Target, a DUF2283 domain-containing protein: MKMFYDPEVDALTIILVEDKAEESEEVLPNVIFDYSKDGKVISIEILKAKKTLEALENLNKLLEAVGRP

Starting binder, a 94-residue minibinder: MSLLSIAERMIEIVESVDDALEKAEAIEKFMKLVKRDSPLGRKVHEAFKRFVSIVEQYEAARGSSEEEIIRLVLQIRLDRLFILIRKYAEEVDQ

The two are predicted to dock like this:
């Protein structure tokens, strides 16, 4: 796993698999999944990373509080 | 009983189990009620196929440094799948 942060545009890229991106989808505001041909997520692009990561962390904490067994 | 109420019961089951394969199994049972004769039904099937691929990726990543990030990916895909399932169920119930 490799991570790159570009401070000039406040963008974070997380590379899970070094493979060719066949398709991309913005799955949440400012969160983009890049997919390989076989449907695996190969990278995650997070725009406005400082605010977006805070929002994602708060969502995860809420999900843990409301019913994760 | 409406399709939406069946979908909500399935979602409760999925949210009550921790295991990604068990989540996929519960959703797969509901997918038998999703017909491909409408654009929304086809989108639900495509979203389920994508979710299953991510479950496979998650299971392969268990115990690795990537597990937590892929678990978040899985949860995001799951939430989006549920949005489509509810929309489909509402359409059918009309």
């Amino acid at each position: 796993m490799k991570m790159f942060y570009d401070p000039e545009v406040d963008a974070l890229t997380i590379i899970l698999v070094e493979d060719k991106a066949e398709e991309s989808e913005e799955v949440l505001p400012n969160v983009i999944f890049d997919y390989s041909k076989d449907g695996k997520v190969i990278s995650i692009e997070i725009l406005k990373a400082k605010k977006t990561l805070e929002a994602l962390e708060n969502l995860n904490k809420l999900l843990e509080a409301v019913g994760r067994p | 009983m409406s399709l939406l109420s069946i979908a909500e019961r399935m979602i409760e089951i999925v949210e009550s189990v921790d295991d990604a394969l068990e989540k996929a199994e519960a959703i797969e049972k509901f997918m038998k009620l999703v017909k491909r004769d409408s654009p929304l039904g086809r989108k639900v099937h495509e979203a389920f196929k994508r979710f299953v691929s991510i479950v496979e990726q998650y299971e392969a990543a268990r115990g690795s440094s990537e597990e937590e990030i892929i678990r978040l990916v899985l949860q995001i895909r799951l939430d989006r799948l549920f949005i489509l399932i509810r929309k489909y169920a509402e359409e059918v119930d009309q």

In the starting model, binder helices 3 and 4 lay across the target's strands. They covered a hydrophobic patch of target Val27, Leu28, Phe33, Val41 and Ile44, bordered by Tyr35 and the acidic Glu23 and Glu25. All structures and outcomes here were computed, with nothing measured at the bench. Each change was made in the binder and judged against the reference, the best design up to that point.

The first design was Ile54Val/Gln57Asn/Arg77Asn. Ile54 had rested on target Val41, Gln57 had hydrogen-bonded to that residue's backbone, and Arg77 had engaged target Glu25, Phe33 and Tyr35. The variant looked like a far worse binder in the prediction. No reliable pose emerged; shortening three interface side chains at once may have removed too much support.

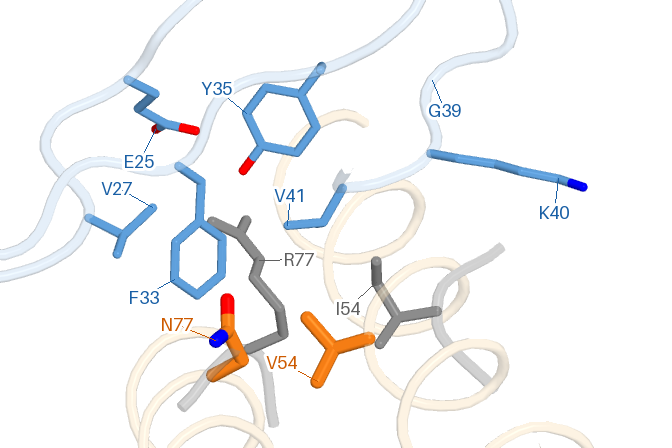
Arg77Asn and Ile54Val near target Glu25, Phe33, Tyr35 and Val41, with old side chains gray, new ones orange and target residues blue. The close-ups each come from a single predicted structure, whose polar contacts are dashed; only those that persist from model to model count as bonds in the text.

Val73Ile/Asp79Asn altered a valine seated among target Phe33, Val41 and Ile44, and an aspartate that grazed target Leu63. Predicted engagement waned. The binder could not be placed with confidence, so crowding by the extra methyl group was only a guess.

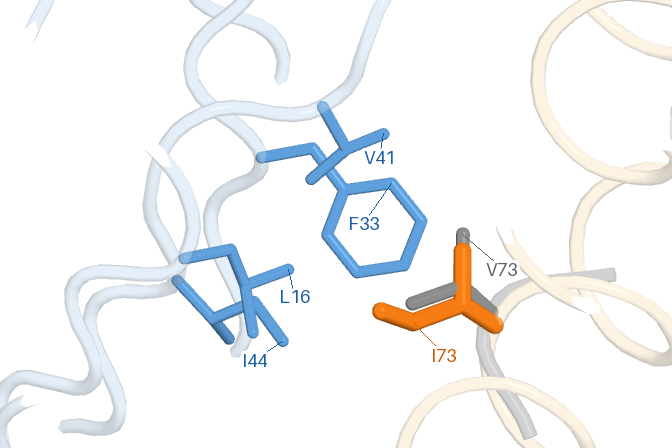
Val73Ile among target Leu16, Phe33, Val41 and Ile44.

Glu8Asp/Leu72Phe changed two residues without lasting target contacts. With these introduced, binding was expected to improve, and the design became the reference. Phe72 reached target Leu59, binder Glu68 and Ile69 picked up target Leu62, and Asp8 stayed clear. The larger ring plausibly recruited the target's hydrophobic helical surface, though it was not tested alone.

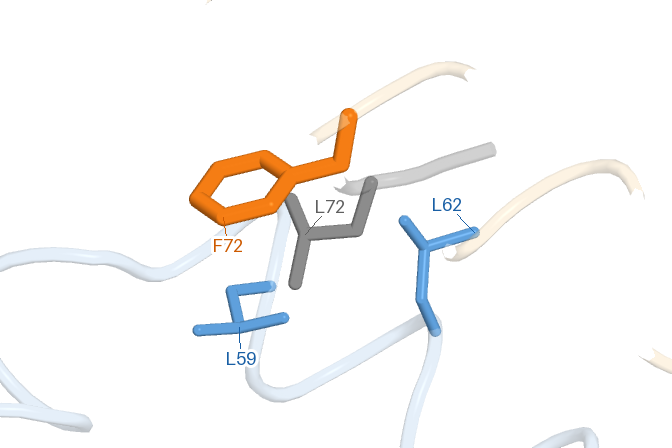
Leu72Phe beside target Leu59 and Leu62.

In Leu33Lys/Ser53Val/Ile70Tyr, binder Leu33 had been out of contact, Ser53 had lain against target Gly39, and Ile70 had brushed target Leu16. The modelled binder plausibly bound better, and all three changes were kept. Val53 added target Lys40, Tyr70 settled onto Leu16, and Lys33 found no partner. Fuller coverage of these loop residues may have outweighed binder Ile54 losing target Lys40 and Val41.

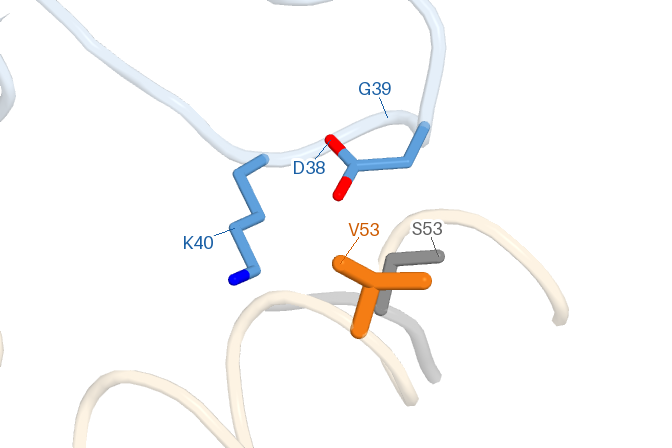
Ser53Val beside target Asp38, Gly39 and Lys40.

Glu66Met/Val73Leu replaced a glutamate that lay against target Met1 and hydrogen-bonded to its backbone, along with the valine in the hydrophobic patch. Compared with the reference, it showed a large loss of predicted affinity. Met66 still touched Met1 but lacked the hydrogen bond, while Leu73 kept target Phe33 and Ile44 but lost Val41. Either could have been costly.

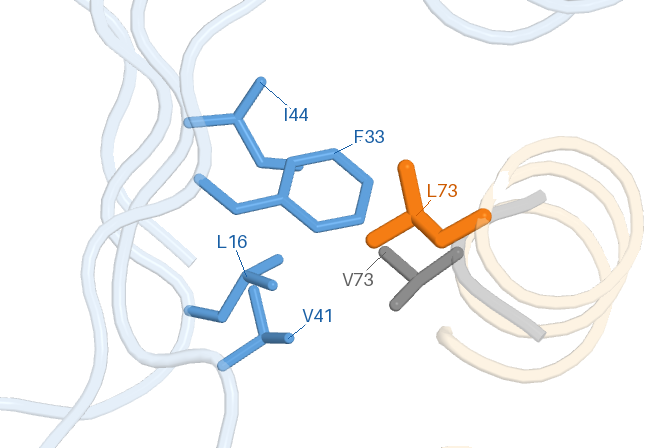
Val73Leu among target Leu16, Phe33, Val41 and Ile44.

Next came Arg50Lys/Phe72Tyr. Arg50 had formed salt bridges with target Glu23 and Glu25 and leaned on Tyr35, while Phe72 had met target Leu59. This looked like a much poorer binder in the model. The pose was different, with Lys50 on target Val9 and Tyr72 by target Lys2, hydrogen-bonded to Glu18. Lysine may have bridged the acids less well, or the hydroxyl may have disfavored a hydrophobic seat.

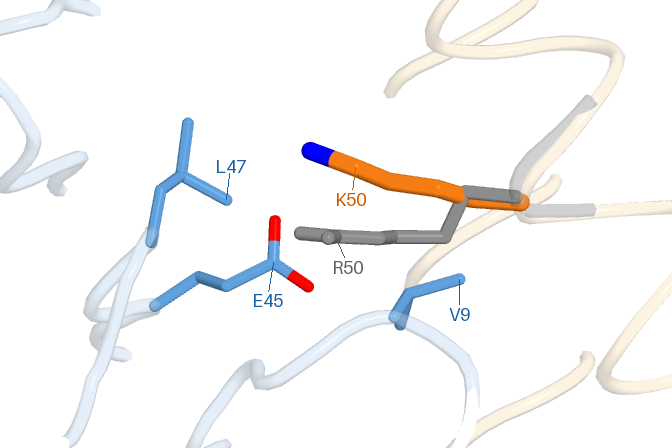
Arg50Lys with target Val9, Glu45 and Leu47, the old binder laid onto the new pose.

Arg50Ala/Phe72Met/Ile76Leu changed the same two positions plus Ile76, which had sat on target Val27, Leu28 and Phe33. Computed engagement fell sharply, and no trustworthy pose remained. Losing the charge while reshaping two hydrophobic contacts was probably too much.

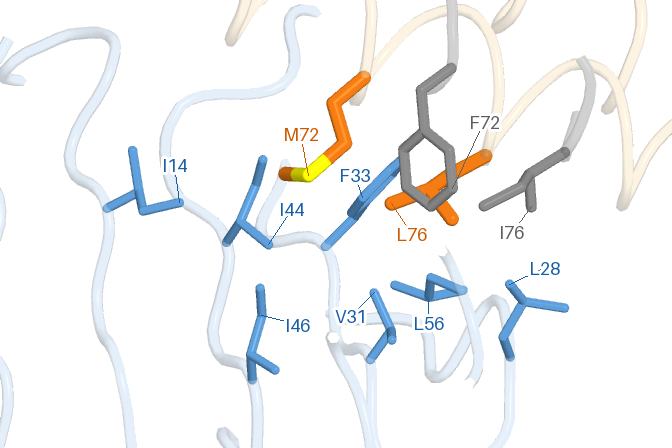
Ile76Leu and Phe72Met near target Ile14, Leu28, Phe33 and Leu56.

Glu66Asp shortened the side chain bonded to the backbone of target Met1. With this single change, binding was predicted to weaken. Asp66 hardly reached Met1, and binder Phe72 moved from target Leu59 to Leu56. Since the charge was preserved, length seemed to matter.

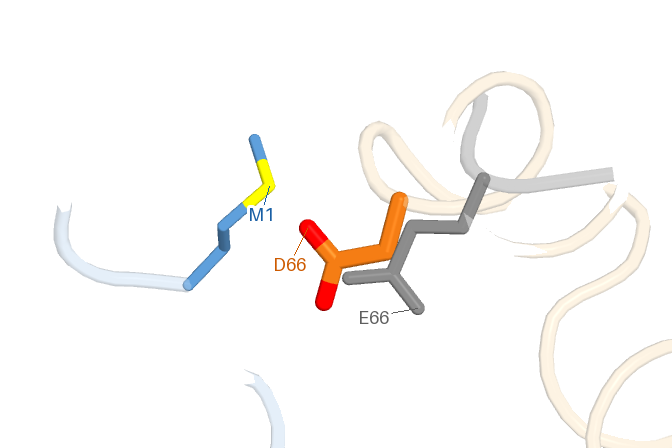
Glu66Asp beside target Met1.

Glu66Tyr/Ile69Val paired another substitute for that glutamate with a trim of Ile69, which had touched target Met1, Leu16 and Leu62. The model suggested poorer binding. Tyr66 lay on Met1 without the hydrogen bond, and Val69 lost Leu62. The other results at position 66 made the tyrosine a reasonable suspect.

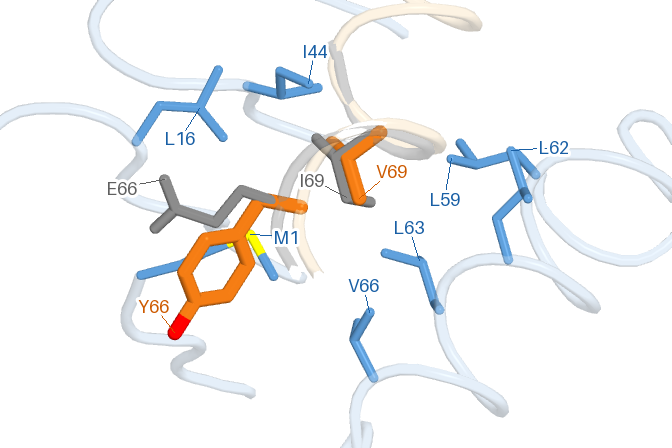
Ile69Val and Glu66Tyr near target Met1, Leu16 and Leu62.

Arg50His/Val73Phe put rings in place of the arginine at the target's acidic pair and the valine on its hydrophobic patch. Predicted affinity dropped far below the reference, leaving no dependable pose. Histidine, shorter and mostly neutral, probably could not replace the salt bridges, and phenylalanine may have been too bulky.

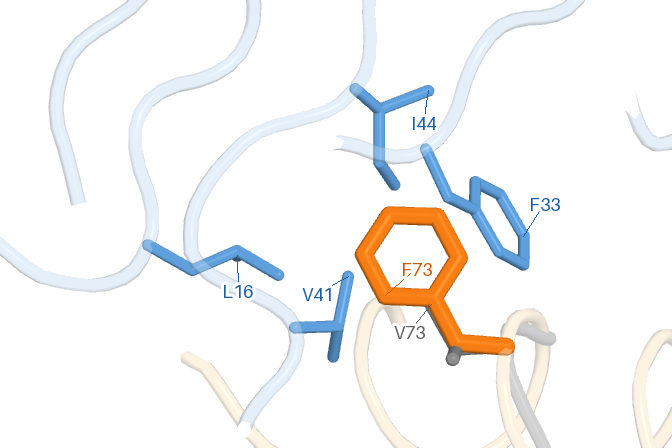
Val73Phe with target Leu16, Phe33, Val41 and Ile44, the variant laid onto the earlier design's pose.

Arg50His/Gln57Met/Glu68Leu replaced that arginine, the glutamine bonded to the backbone of target Val41, and a glutamate touching target Leu62. In the prediction it looked like a far weaker binder. Its placement was uncertain, but methionine could not have donated glutamine's hydrogen bond, so the design likely gave up polar anchors at both 50 and 57.

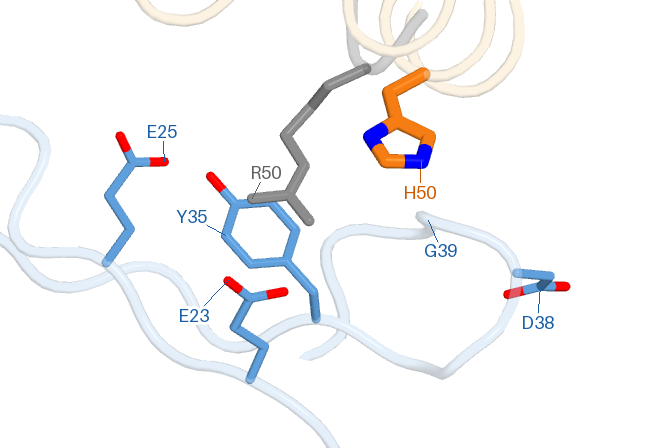
Arg50His near target Glu23, Glu25 and Tyr35.

In Glu56Lys/Glu68Asp, Glu56 had had no regular partner and Glu68 had rested on target Leu62. Modelled engagement declined. Neither new residue held a contact, so the shorter Asp68 may have cost useful packing, although the charge reversal at 56 could also have contributed.

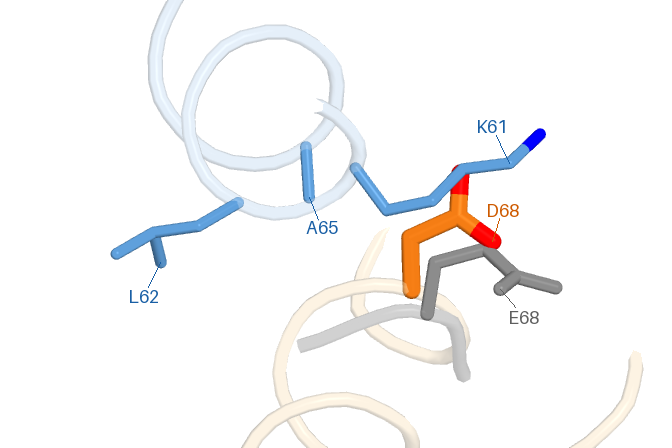
Glu68Asp near target Lys61, Leu62 and Ala65.

Arg77Ala removed a salt bridge to target Glu25, a hydrogen bond to Tyr35 and packing against Phe33. With it introduced, binding was predicted to improve greatly, and this became the reference. Ala77 only skimmed Phe33, but the pose shifted: binder Ile54 reached Phe33, and binder Asp8 and Ile11 met target Val66. Binder Arg50 lost its bridge to Glu25, and Glu66 its hydrogen bond to Met1. The arginine's bulk had apparently blocked a better overall fit, despite its attractive contacts.

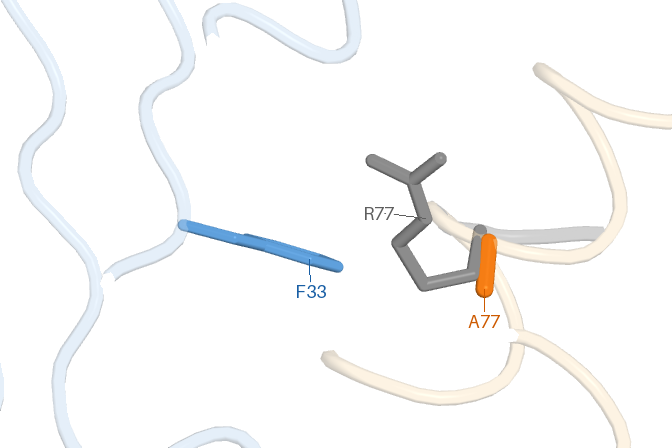
Arg77Ala beside target Phe33, the old binder laid onto the new pose.

Asp8Phe/Val73Phe/Gln75Ala changed residues that now touched target Val66, the Phe33 and Ile44 pair, and Asn60, respectively. The computed result was much poorer binding. Phe73 spread over target Ile14, Leu16, Val41 and Ile44, but Phe8 lost contact and Ala75 kept little. Binder Ile11, Phe72 and Phe82 also lost partners on or beside the target's helices, as though the new ring had wedged the surfaces apart.

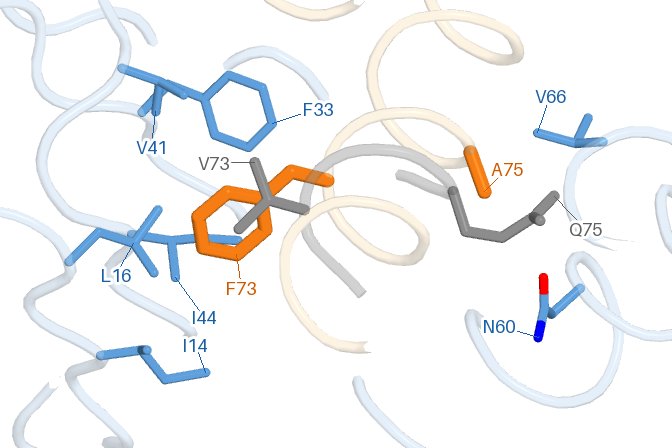
Val73Phe and Gln75Ala near target Ile14, Leu16, Val41, Ile44 and Asn60.

In Glu66Lys/Ala77Val/Arg86Asn, Glu66 had lain on target Met1, while Ala77 and Arg86 had grazed target Phe33 and Val66. Against the reference, predicted affinity fell steeply. Lys66 hydrogen-bonded to the backbone of target Leu16, Val77 pressed on Phe33, and Asn86 had no partner. The pose shifted, losing the contacts that Arg77Ala had brought, which hinted that even valine was too large at 77.

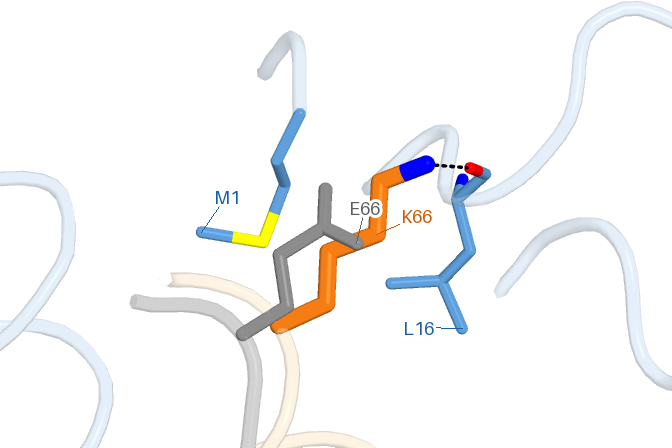
Glu66Lys with target Met1 and Leu16, the old binder laid onto the new pose.

Glu15Asn/Ile69Ala replaced a glutamate close to the like-charged target Glu64 and an isoleucine on target Met1, Ile14 and Leu16. The variant looked like a better binder in the model and was kept. Asn15 hydrogen-bonded to the backbone of target Leu63, and Ala69 retained only Met1. Binder Phe72 gained target Ile14 while losing Leu56, Val73 regained Val41, and Asp79 hydrogen-bonded to target Asn60. Relief of repulsion and room for closer packing could both have helped.

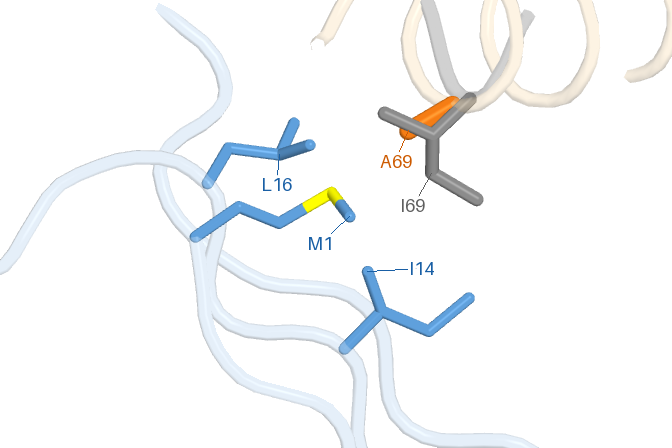
Ile69Ala near target Met1, Ile14 and Leu16.

That design was the best overall, with a confidently modelled interface and far better predicted binding than the start. It carried Glu8Asp/Glu15Asn/Leu33Lys/Ser53Val/Ile69Ala/Ile70Tyr/Leu72Phe/Arg77Ala.

Final binder: MSLLSIADRMIEIVNSVDDALEKAEAIEKFMKKVKRDSPLGRKVHEAFKRFVVIVEQYEAARGSSEEEAYRFVLQIALDRLFILIRKYAEEVDQ

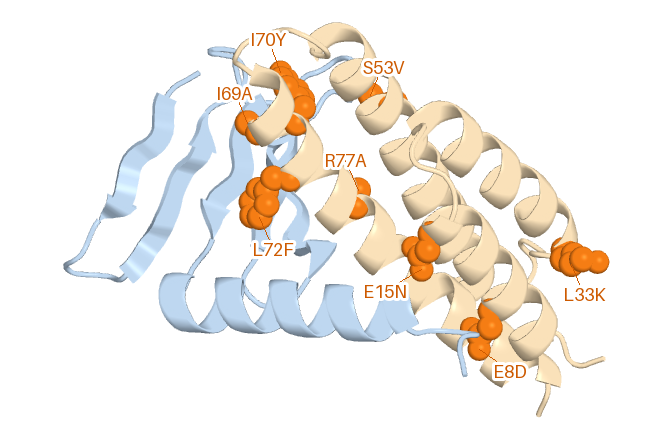
The whole final complex, with the target pale blue, the binder pale orange and side chains that differ from the start as orange spheres.

For this target, the predictions favored a closely fitted hydrophobic center. Binder Ile54, Val73 and Ile76 surrounded target Phe33, while Phe72 reached target Ile14, Ile46 and Leu53, and Tyr70 covered Leu16. Binder Asp79, Phe82 and Ile83 extended the interface over target Leu59 and Leu63. Alanine was favored at binder position 77, the only gain traced to a single change, and accommodated at 69.

At the rim, the models favored binder Arg50 and Arg80 opposite target Glu23 and Glu25, Gln57 on the backbone of target Val41, a full-length glutamate at 66 against target Met1, and a neutral hydrogen-bonding residue at 15 beside target Glu64. They argued against bulk at 77, anything larger than valine at 73, and replacing Arg50, Gln57 or Phe72, although apart from position 77 those warnings rested on combined changes.